Mutations in a minibinder against bacterial S-adenosylmethionine decarboxylase proenzyme

The edge of a β-sheet poses a double problem: a binder must satisfy a row of backbone hydrogen-bonding groups while fitting the polar and apolar side chains on either face. Here a 63-residue minibinder was varied against such a site on bacterial S-adenosylmethionine decarboxylase proenzyme. All complex structures were predicted, and effects on binding were computed from them rather than measured.

Target sequence: MKVLGRHVLTEFYDCNNTVLDSVHQIQEYMEQAARAGGATIIQSVFHTSRPHGVSGVVVIAESHLAIHTWPAYGYAAIDLFTGGEGVDPWRVYAYLKDKLGAGQVSTMEMKRGQLDMPDGEITNKPSGH

Starting binder sequence: GPTIDKFIRRNPGMLEAAAKAYPDDTEVFLLLEEKEGGETVRATATMTLKQLKAKMKRVLAEQ

A model of the two together, with the target as the first chain:
């Protein structure tokens, strides 16, 4: 393993405002998105923001998935940090894009904890001489 | 349509925060996805933060 974590930041634009303002729908979609990515959910906490919007976190076995929504702007910000290889952030993103009805998406992925490990280099002369 | 220059112009704060928080050799993958006439169109790029900083300077200076 040469990378300890992946940090994926996603901006969803032109979303369904009614969905973005529903704490119950956002919680359901976030939990289902985590499952679609192969994550094991530990617990989640979601609440409404004043005067509108939803904030929440799904804690998964290797890290977390977080969201903040601004329904008046049709905008949601998603944050996924995972320390494992068993979570596919692109499945999480695709699920949420569909359920939030996003018209535009900007995503950035950063690889973190990139270690310069000796066992990653093959000194092969495998058998040959 | 979508381009990586457009990604940069739309997200300068996010990119600047990443550039300050992470080492220059950090690899980043960028994706901008838009609907255009009912179809999904994408622009992608993979680069280091060092390369991204250089590109940000050029793109943002053109305003």
């Amino acid at each position: 393993m040469k990378v300890l974590g992946r940090h994926v930041l996603t901006e969803f634009y032109d979303c369904n405002n009614t969905v973005l303002d529903s704490v119950h729908q956002i919680q359901e979609y976030m939990e289902q998105a985590a499952r679609a990515g192969g994550a094991t959910i530990i617990q989640s906490v979601f609440h409404t923001s004043r005067p509108h919007g939803v904030s929440g976190v799904v804690v998964i076995a290797e890290s977390h998935l977080a969201i903040h929504t601004w329904p008046a702007y049709g905008y949601a910000a998603i944050d996924l940090f995972t320390g494992g290889e068993g979570v596919d952030p692109w499945r999480v993103y695709a699920y949420l894009k569909d359920k939030l009805g996003a018209g535009q998406v900007s995503t950035m992925e950063m690889k973190r904890g990139q270690l310069d490990m000796p066992d990653g280099e093959i000194t092969n002369k495998p058998s040959g001489h | 349509g979508p381009t990586i220059d457009k990604f940069i112009r739309r997200n300068p704060g996010m990119l600047e925060a990443a550039a300050k928080a992470y080492p220059d050799d950090t690899e980043v993958f960028l994706l901008l996805e838009e609907k255009e006439g009912g179809e999904t169109v994408r622009a992608t790029a993979t680069m280091t933060l060092k390369q991204l900083k250089a590109k940000m300077k050029r793109v943002l200076a053109e305003q």

In the starting model, the binder's first strand paired through the backbones of Glu27, Phe29, Leu31, Glu33 and Lys35 with target Lys111, Glu109, Thr107, Val105 and Gly103, respectively. Its second helix covered target Met108, and its first helix lay against target Gln104, Ser106 and Thr107. Each variant was made from the running best and compared with it.

Mutating Asn11 to Ser, in the loop between the binder's first two helices, greatly enhanced predicted binding. Asparagine had only grazed target Glu11, Tyr13 and Ser106, whereas serine hydrogen-bonded to the first two. Binder Arg10 also gained a backbone hydrogen bond to target Tyr13. The shorter side chain presumably fitted this polar cluster better, outweighing contacts lost along the binder's first strand. Ser11 was carried forward.

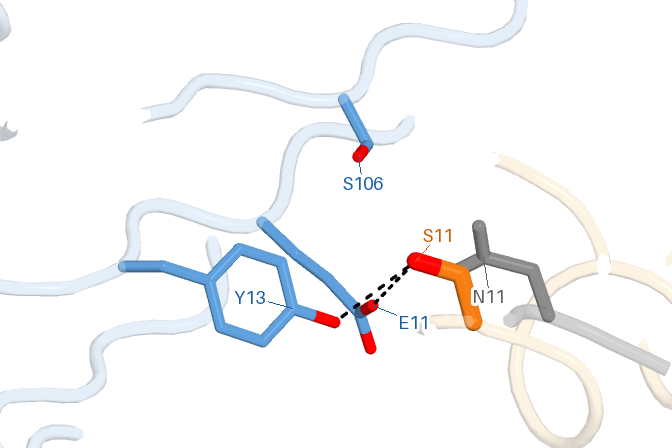
Binder Asn11 (gray) to Ser (orange), with target Glu11, Tyr13 and Ser106 in blue. Each close-up shows one of several predicted models, with close polar atoms joined by dashes; the text goes by what most predictions agree on, which may be fewer bonds.

Met14 to Val, in the binder's second helix, produced weaker modelled binding. Valine still rested on target Leu9 and Glu11 but lost methionine's contacts with target Thr10 and Ser106. A short, branched side chain apparently could not span this patch, and valine is also less suited to helices.

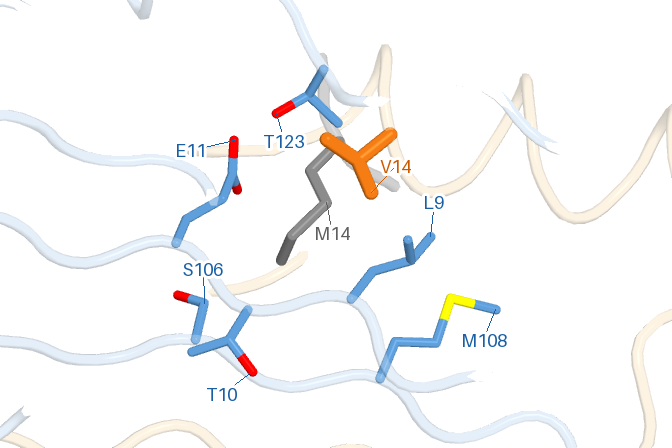
Binder Met14 to Val, with target Leu9, Thr10, Glu11, Ser106 and Met108.

In silico, the affinity of the Leu31 to Ala variant, altered in the binder's first strand, was on par with the running best. Packing against target Trp90 disappeared, while the backbone hydrogen bond to target Thr107 survived. The leucine side chain seemed dispensable, although relief of a like-charge approach between binder Arg42 and target Lys97 may have offset its loss. Leu31 was retained.

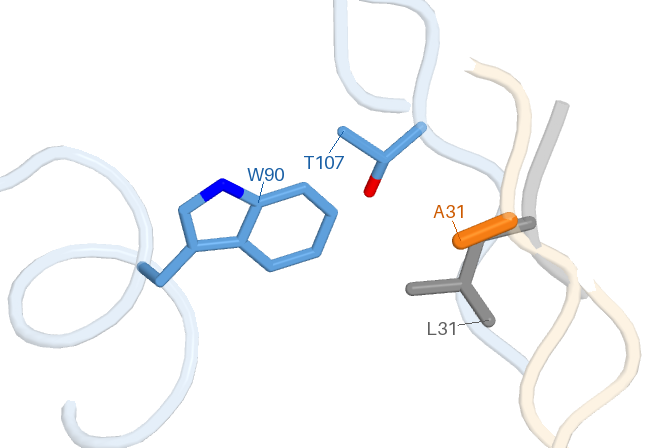
Binder Leu31 to Ala, with target Trp90 and Thr107.

With Asp25 to Trp, in the loop before the binder's first strand, interaction with the target was predicted to be disfavoured. Aspartate had no persistent partner on the target, and tryptophan merely brushed target Gln114. The large ring found little to bury itself against, but the contacts did not establish why binding suffered.

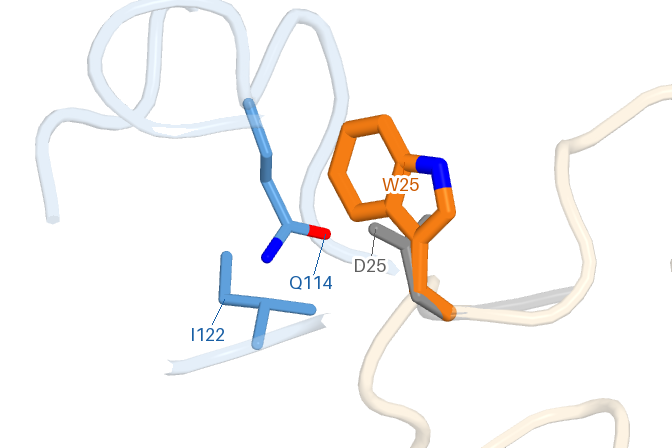
Binder Asp25 to Trp, with target Gln114 and Ile122 and the old binder superposed on the new pose.

Phe7 to Met, in the first helix, likely made the binder neither tighter nor looser in the model. Both side chains lay against target Ser106 and Thr107, suggesting that a flexible thioether could stand in for the ring. Binder Ser11 gained a hydrogen bond to target Ser106, and binder Leu31 exchanged target Trp90 for Tyr93 and Thr107. The running best was unchanged.

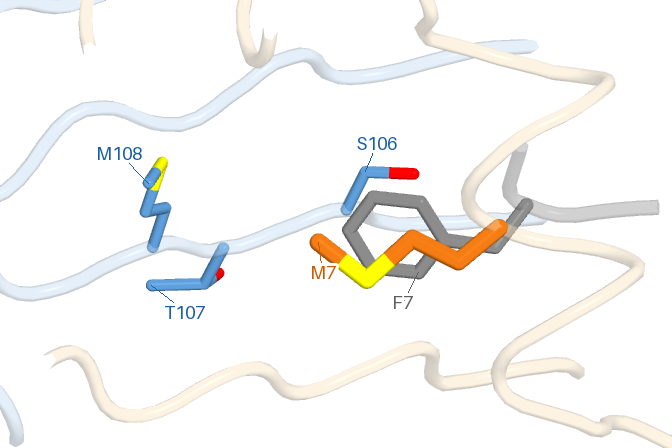
Binder Phe7 to Met, with target Ser106, Thr107 and Met108.

The variant combining Glu33 to Asn and Glu34 to Ser, in the binder's first strand, was expected to bind far less strongly. Binder Glu33 had formed a salt bridge with target Lys97 and paired with the backbone of target Val105, while binder Glu34 leaned on target Gln104. The new residues could not be placed reliably. Losing the charge pair was a plausible cause, but the two mutations could not be separated.

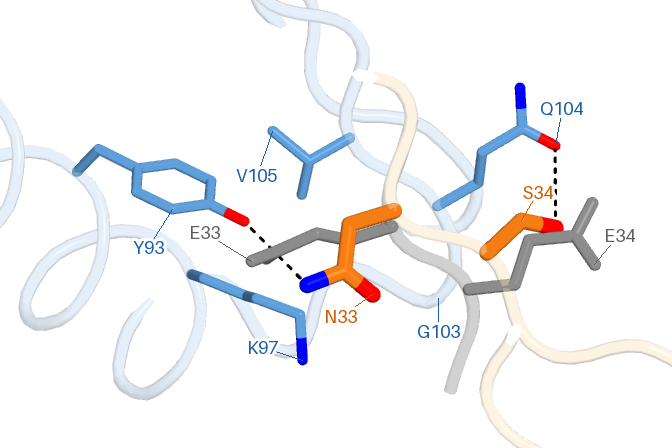
Binder Glu33 to Asn and Glu34 to Ser, with target Tyr93, Lys97, Gln104 and Val105.

Mutating binder loop residue Asp25 to Tyr greatly diminished predicted binding. Like tryptophan, tyrosine only skimmed target Gln114. Contacts were actually gained elsewhere, including a hydrogen bond from binder Glu33 to target Tyr93, so the contacts left the decline unexplained.

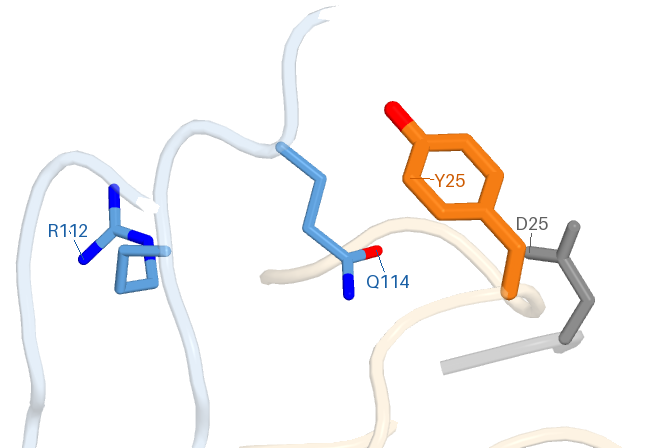
Binder Asp25 to Tyr, with target Arg112 and Gln114.

Thr40 to Gln, in the binder's second strand, produced weaker computed binding. Threonine had hydrogen-bonded to target Lys97, which glutamine scarcely met, perhaps because its longer side chain misplaced the acceptor. The backbone bond between binder Glu27 and target Lys111 was also lost.

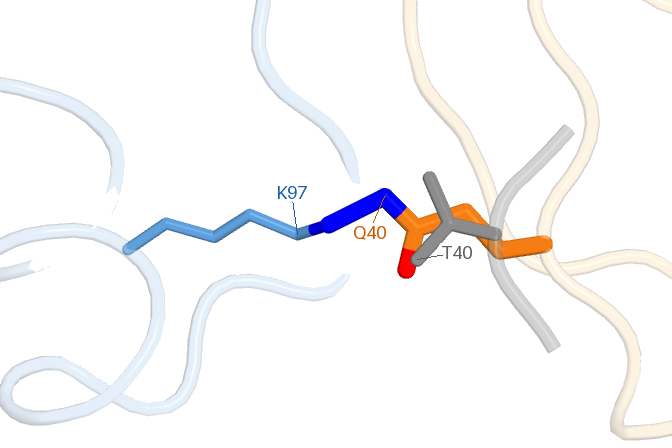
Binder Thr40 to Gln, with target Lys97.

In silico, affinity with Glu27 to Arg and Leu31 to Phe, both in the binder's first strand, declined sharply relative to the running best. Phenylalanine kept its backbone bond and extended its packing from target Trp90 to Tyr93 and Thr107. Arginine, however, lost the backbone pairing with target Lys111. A positive charge near that lysine may have loosened the end of the strand, although neither mutation was tested alone.

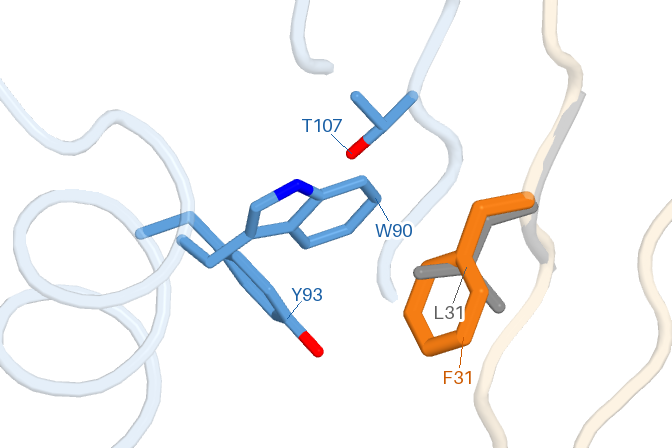
Binder Leu31 to Phe, with target Trp90, Tyr93 and Thr107.

With binder Asp25 changed to Asn, the modelled interaction was disfavoured. Asparagine made only glancing contact with target Gln114, and binder Arg10 lost its backbone hydrogen bond to target Tyr13. Since a similarly sized amide and two aromatics all fell short, bulk alone was an unlikely explanation. The carboxylate may have mattered through loop shape or longer-range electrostatics.

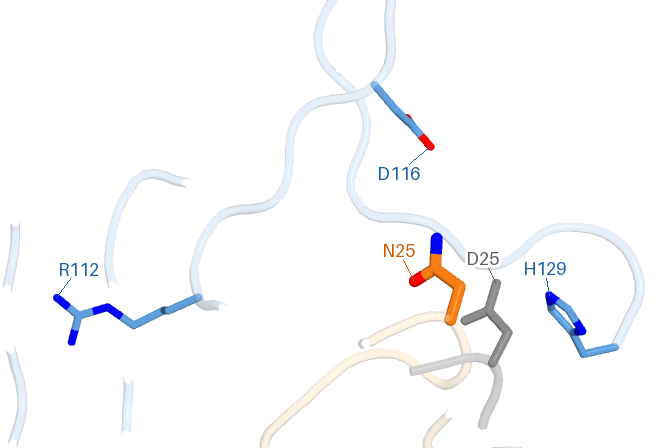
Binder Asp25 to Asn, with target Arg112, Asp116 and His129.

Tyr22 to Glu, in the loop after the second helix, together with Leu31 to Phe, was predicted to make the binder much looser. Tyrosine had hydrogen-bonded to target His7 and packed against both it and target Met110. Glutamate traded these contacts for a salt bridge with target Arg112, while phenylalanine again packed more broadly than leucine. An ion pair may have been a poor substitute for the ring, but Phe31 had now appeared in two much poorer variants and could have contributed.

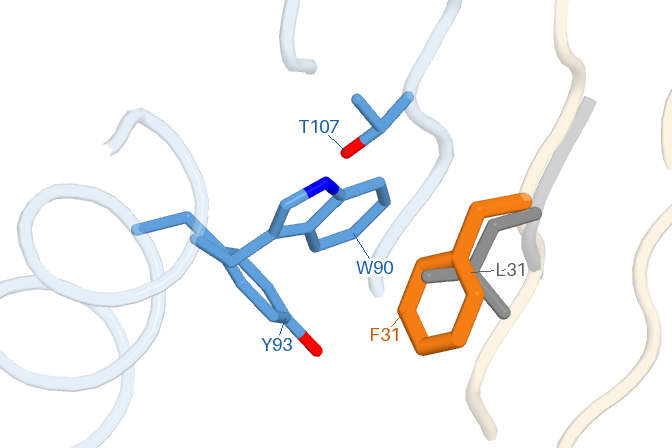
Binder Leu31 to Phe in this variant, with target Trp90, Tyr93 and Thr107.

The Glu34 to Gln variant, altered in the binder's first strand, was expected to bind less strongly. Glutamate had rested against target Gln104, whereas glutamine hardly touched that residue or target Gly103. As the two side chains have similar shapes, the charge probably helped to position this one.

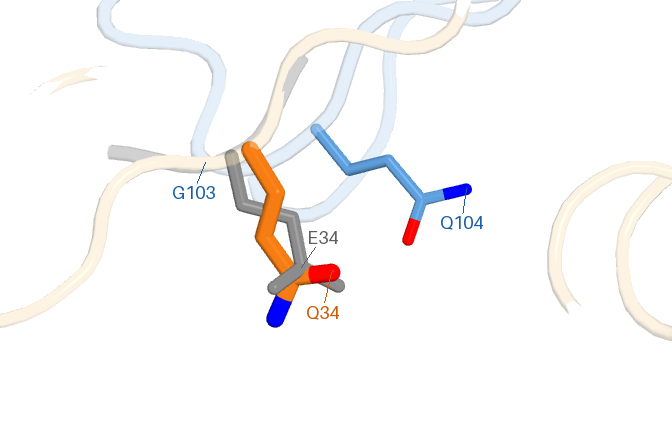
Binder Glu34 to Gln, with target Gly103 and Gln104.

Mutating Leu31 to Gln and Glu33 to Tyr, in the same strand, greatly diminished computed binding. Both backbone hydrogen bonds persisted. Glutamine gave up the packing on target Trp90, and tyrosine reached target Trp90 and Val105 but could not form the salt bridge with target Lys97. The earlier tolerance of Ala31 pointed to the lost charge, though a cost from polar Gln31 was not excluded.

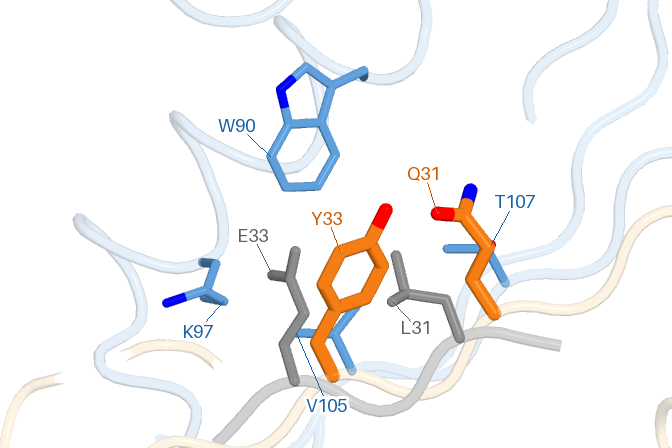
Binder Leu31 to Gln and Glu33 to Tyr, with target Trp90, Lys97, Val105 and Thr107.

Phe7 to Met combined with Leu49 to Met, in the binder's first and third helices, produced tighter predicted binding. Met7 kept the contacts with target Ser106 and Thr107, and Met49 just reached target Met110, where leucine had made no lasting contact. Binder Ser11 and Glu34 gained hydrogen bonds to target Ser106 and Gln104, respectively, and binder Met14 settled against target Met108. Because Met7 alone had been neutral, the gain probably came from Met49 or the combination, perhaps through subtle repacking. Both mutations were carried forward.

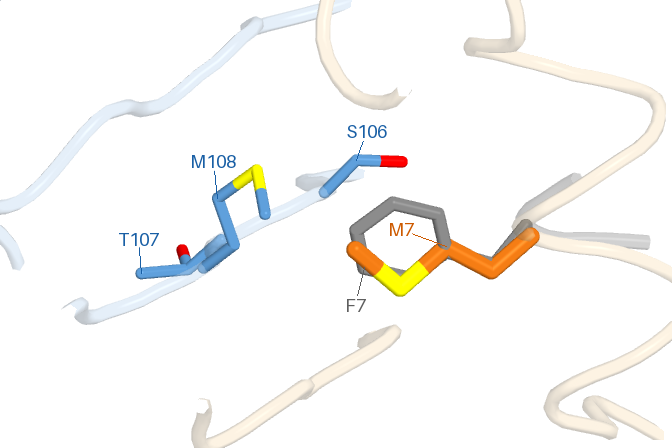
Binder Phe7 to Met in this variant, with target Ser106, Thr107 and Met108.

In silico, the affinity of the Leu32 to Phe variant, altered in the binder's first strand, improved over the running best. Leucine had covered target Gln104 and Ser106, and phenylalanine added target Val105. The broad, flat ring presumably lay more fully along the target strand, despite the polar side chains there. Phe32 was carried forward.

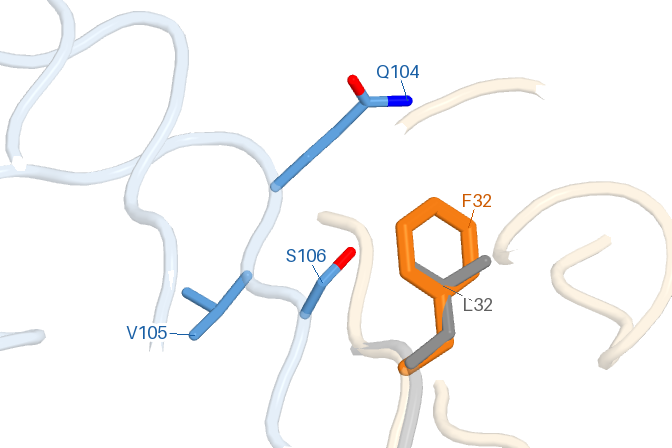
Binder Leu32 to Phe, with target Gln104, Val105 and Ser106.

With Arg10 to Gln in the binder's first helix and Tyr22 to Gln in the loop after its second, the predicted interaction was strongly disfavoured. Gln10 still touched target Tyr13 but lacked the hydrogen bonds to it and to target Gln104. Gln22 hydrogen-bonded to target Arg112 while relinquishing target His7 and Met110. Either loss could have mattered, as could that of the bond between binder Ser11 and target Glu11.

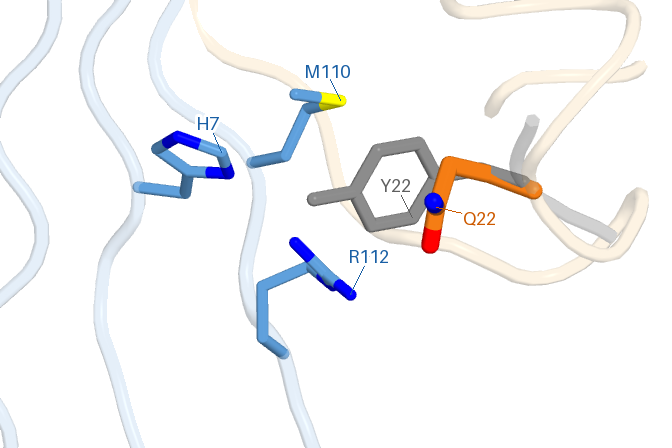
Binder Tyr22 to Gln, with target His7, Met110 and Arg112.

Phe32 to His, in the first strand, likely made the binder looser in the model. Histidine replaced the packing with hydrogen bonds to target Ser106 and the backbone of target Val105, while binder Glu34 lost its hydrogen bond to target Gln104. The new bonds apparently did not repay the lost apolar contact and the cost of desolvating an imidazole.

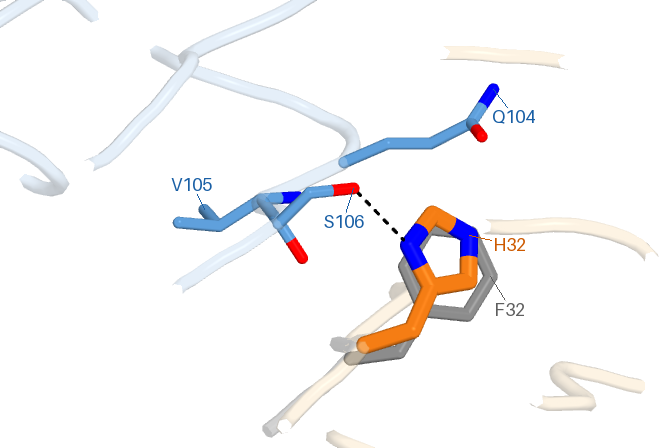
Binder Phe32 to His, with target Gln104, Val105 and Ser106.

The Met7 to Tyr variant, altered in the binder's first helix, was expected to bind far less strongly. Tyrosine left target Ser106 and Thr107 without finding another stable partner, and binder Arg10, Met14 and Phe32 each lost some packing. Since phenylalanine had served as well as methionine earlier, the hydroxyl was a likely culprit, although the intervening mutations might have left less room for a ring.

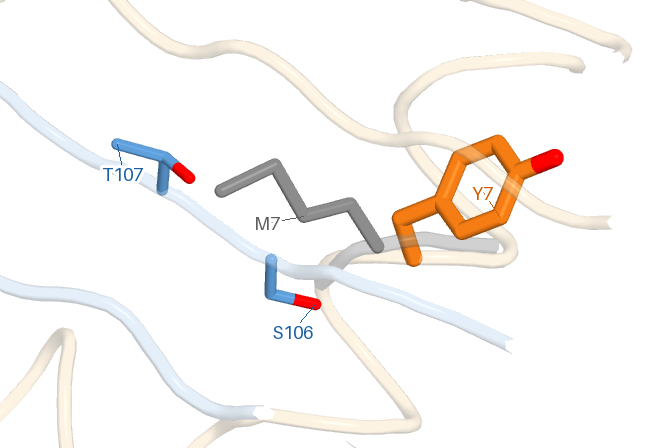
Binder Met7 to Tyr, with target Ser106 and Thr107.

Mutating Met49 to Ala and Leu52 to Glu, in the binder's third helix, diminished predicted binding. Alanine lost the faint contact with target Met110, and glutamate, like leucine, only grazed target Met108. More distant contacts lapsed, including the bond from binder Ser11 to target Glu11. These apolar residues may have supported the interface from behind, but their separate roles were unresolved.

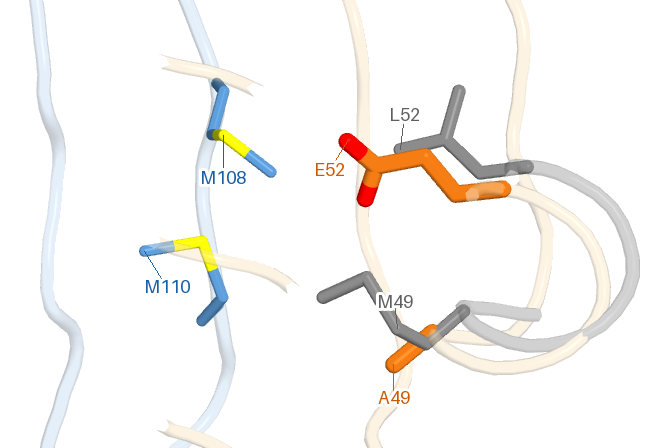
Binder Met49 to Ala and Leu52 to Glu, with target Met108 and Met110.

The best design overall carried Phe7 to Met, Asn11 to Ser, Leu32 to Phe and Leu49 to Met. It was predicted to bind far better than the starting design, with a confidently modelled interface.

Final binder sequence: GPTIDKMIRRSPGMLEAAAKAYPDDTEVFLLFEEKEGGETVRATATMTMKQLKAKMKRVLAEQ

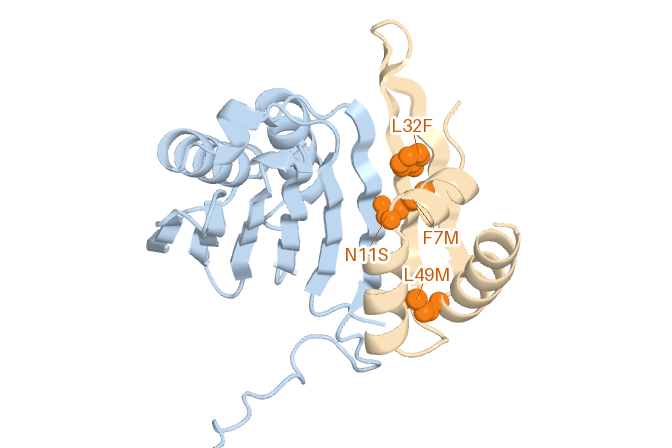
The final complex, with the target in pale blue, the binder in pale orange and side chains that differ from the start as orange spheres.

Overall, the predictions favoured a binder strand paired with the target edge from Gly103 to Lys111, with apolar residues covering target Met108 and Met110. On the binder, they preferred a small hydrogen-bonding serine at position 11, a long methionine at 14, an apolar ring at 32, methionine or phenylalanine at 7, glutamate at 34 and threonine at 40. Evidence from paired mutations also supported binder Glu33 opposite target Lys97, binder Tyr22 against target His7 and Met110, binder Arg10 beside target Tyr13, and Met49 and Leu52 in the binder's third helix. Binder position 31 tolerated alanine, which preserved its backbone pairing. The predictions argued against tyrosine at binder position 7, valine at 14 and histidine at 32, and against replacing binder Asp25 even though it lacked a direct partner.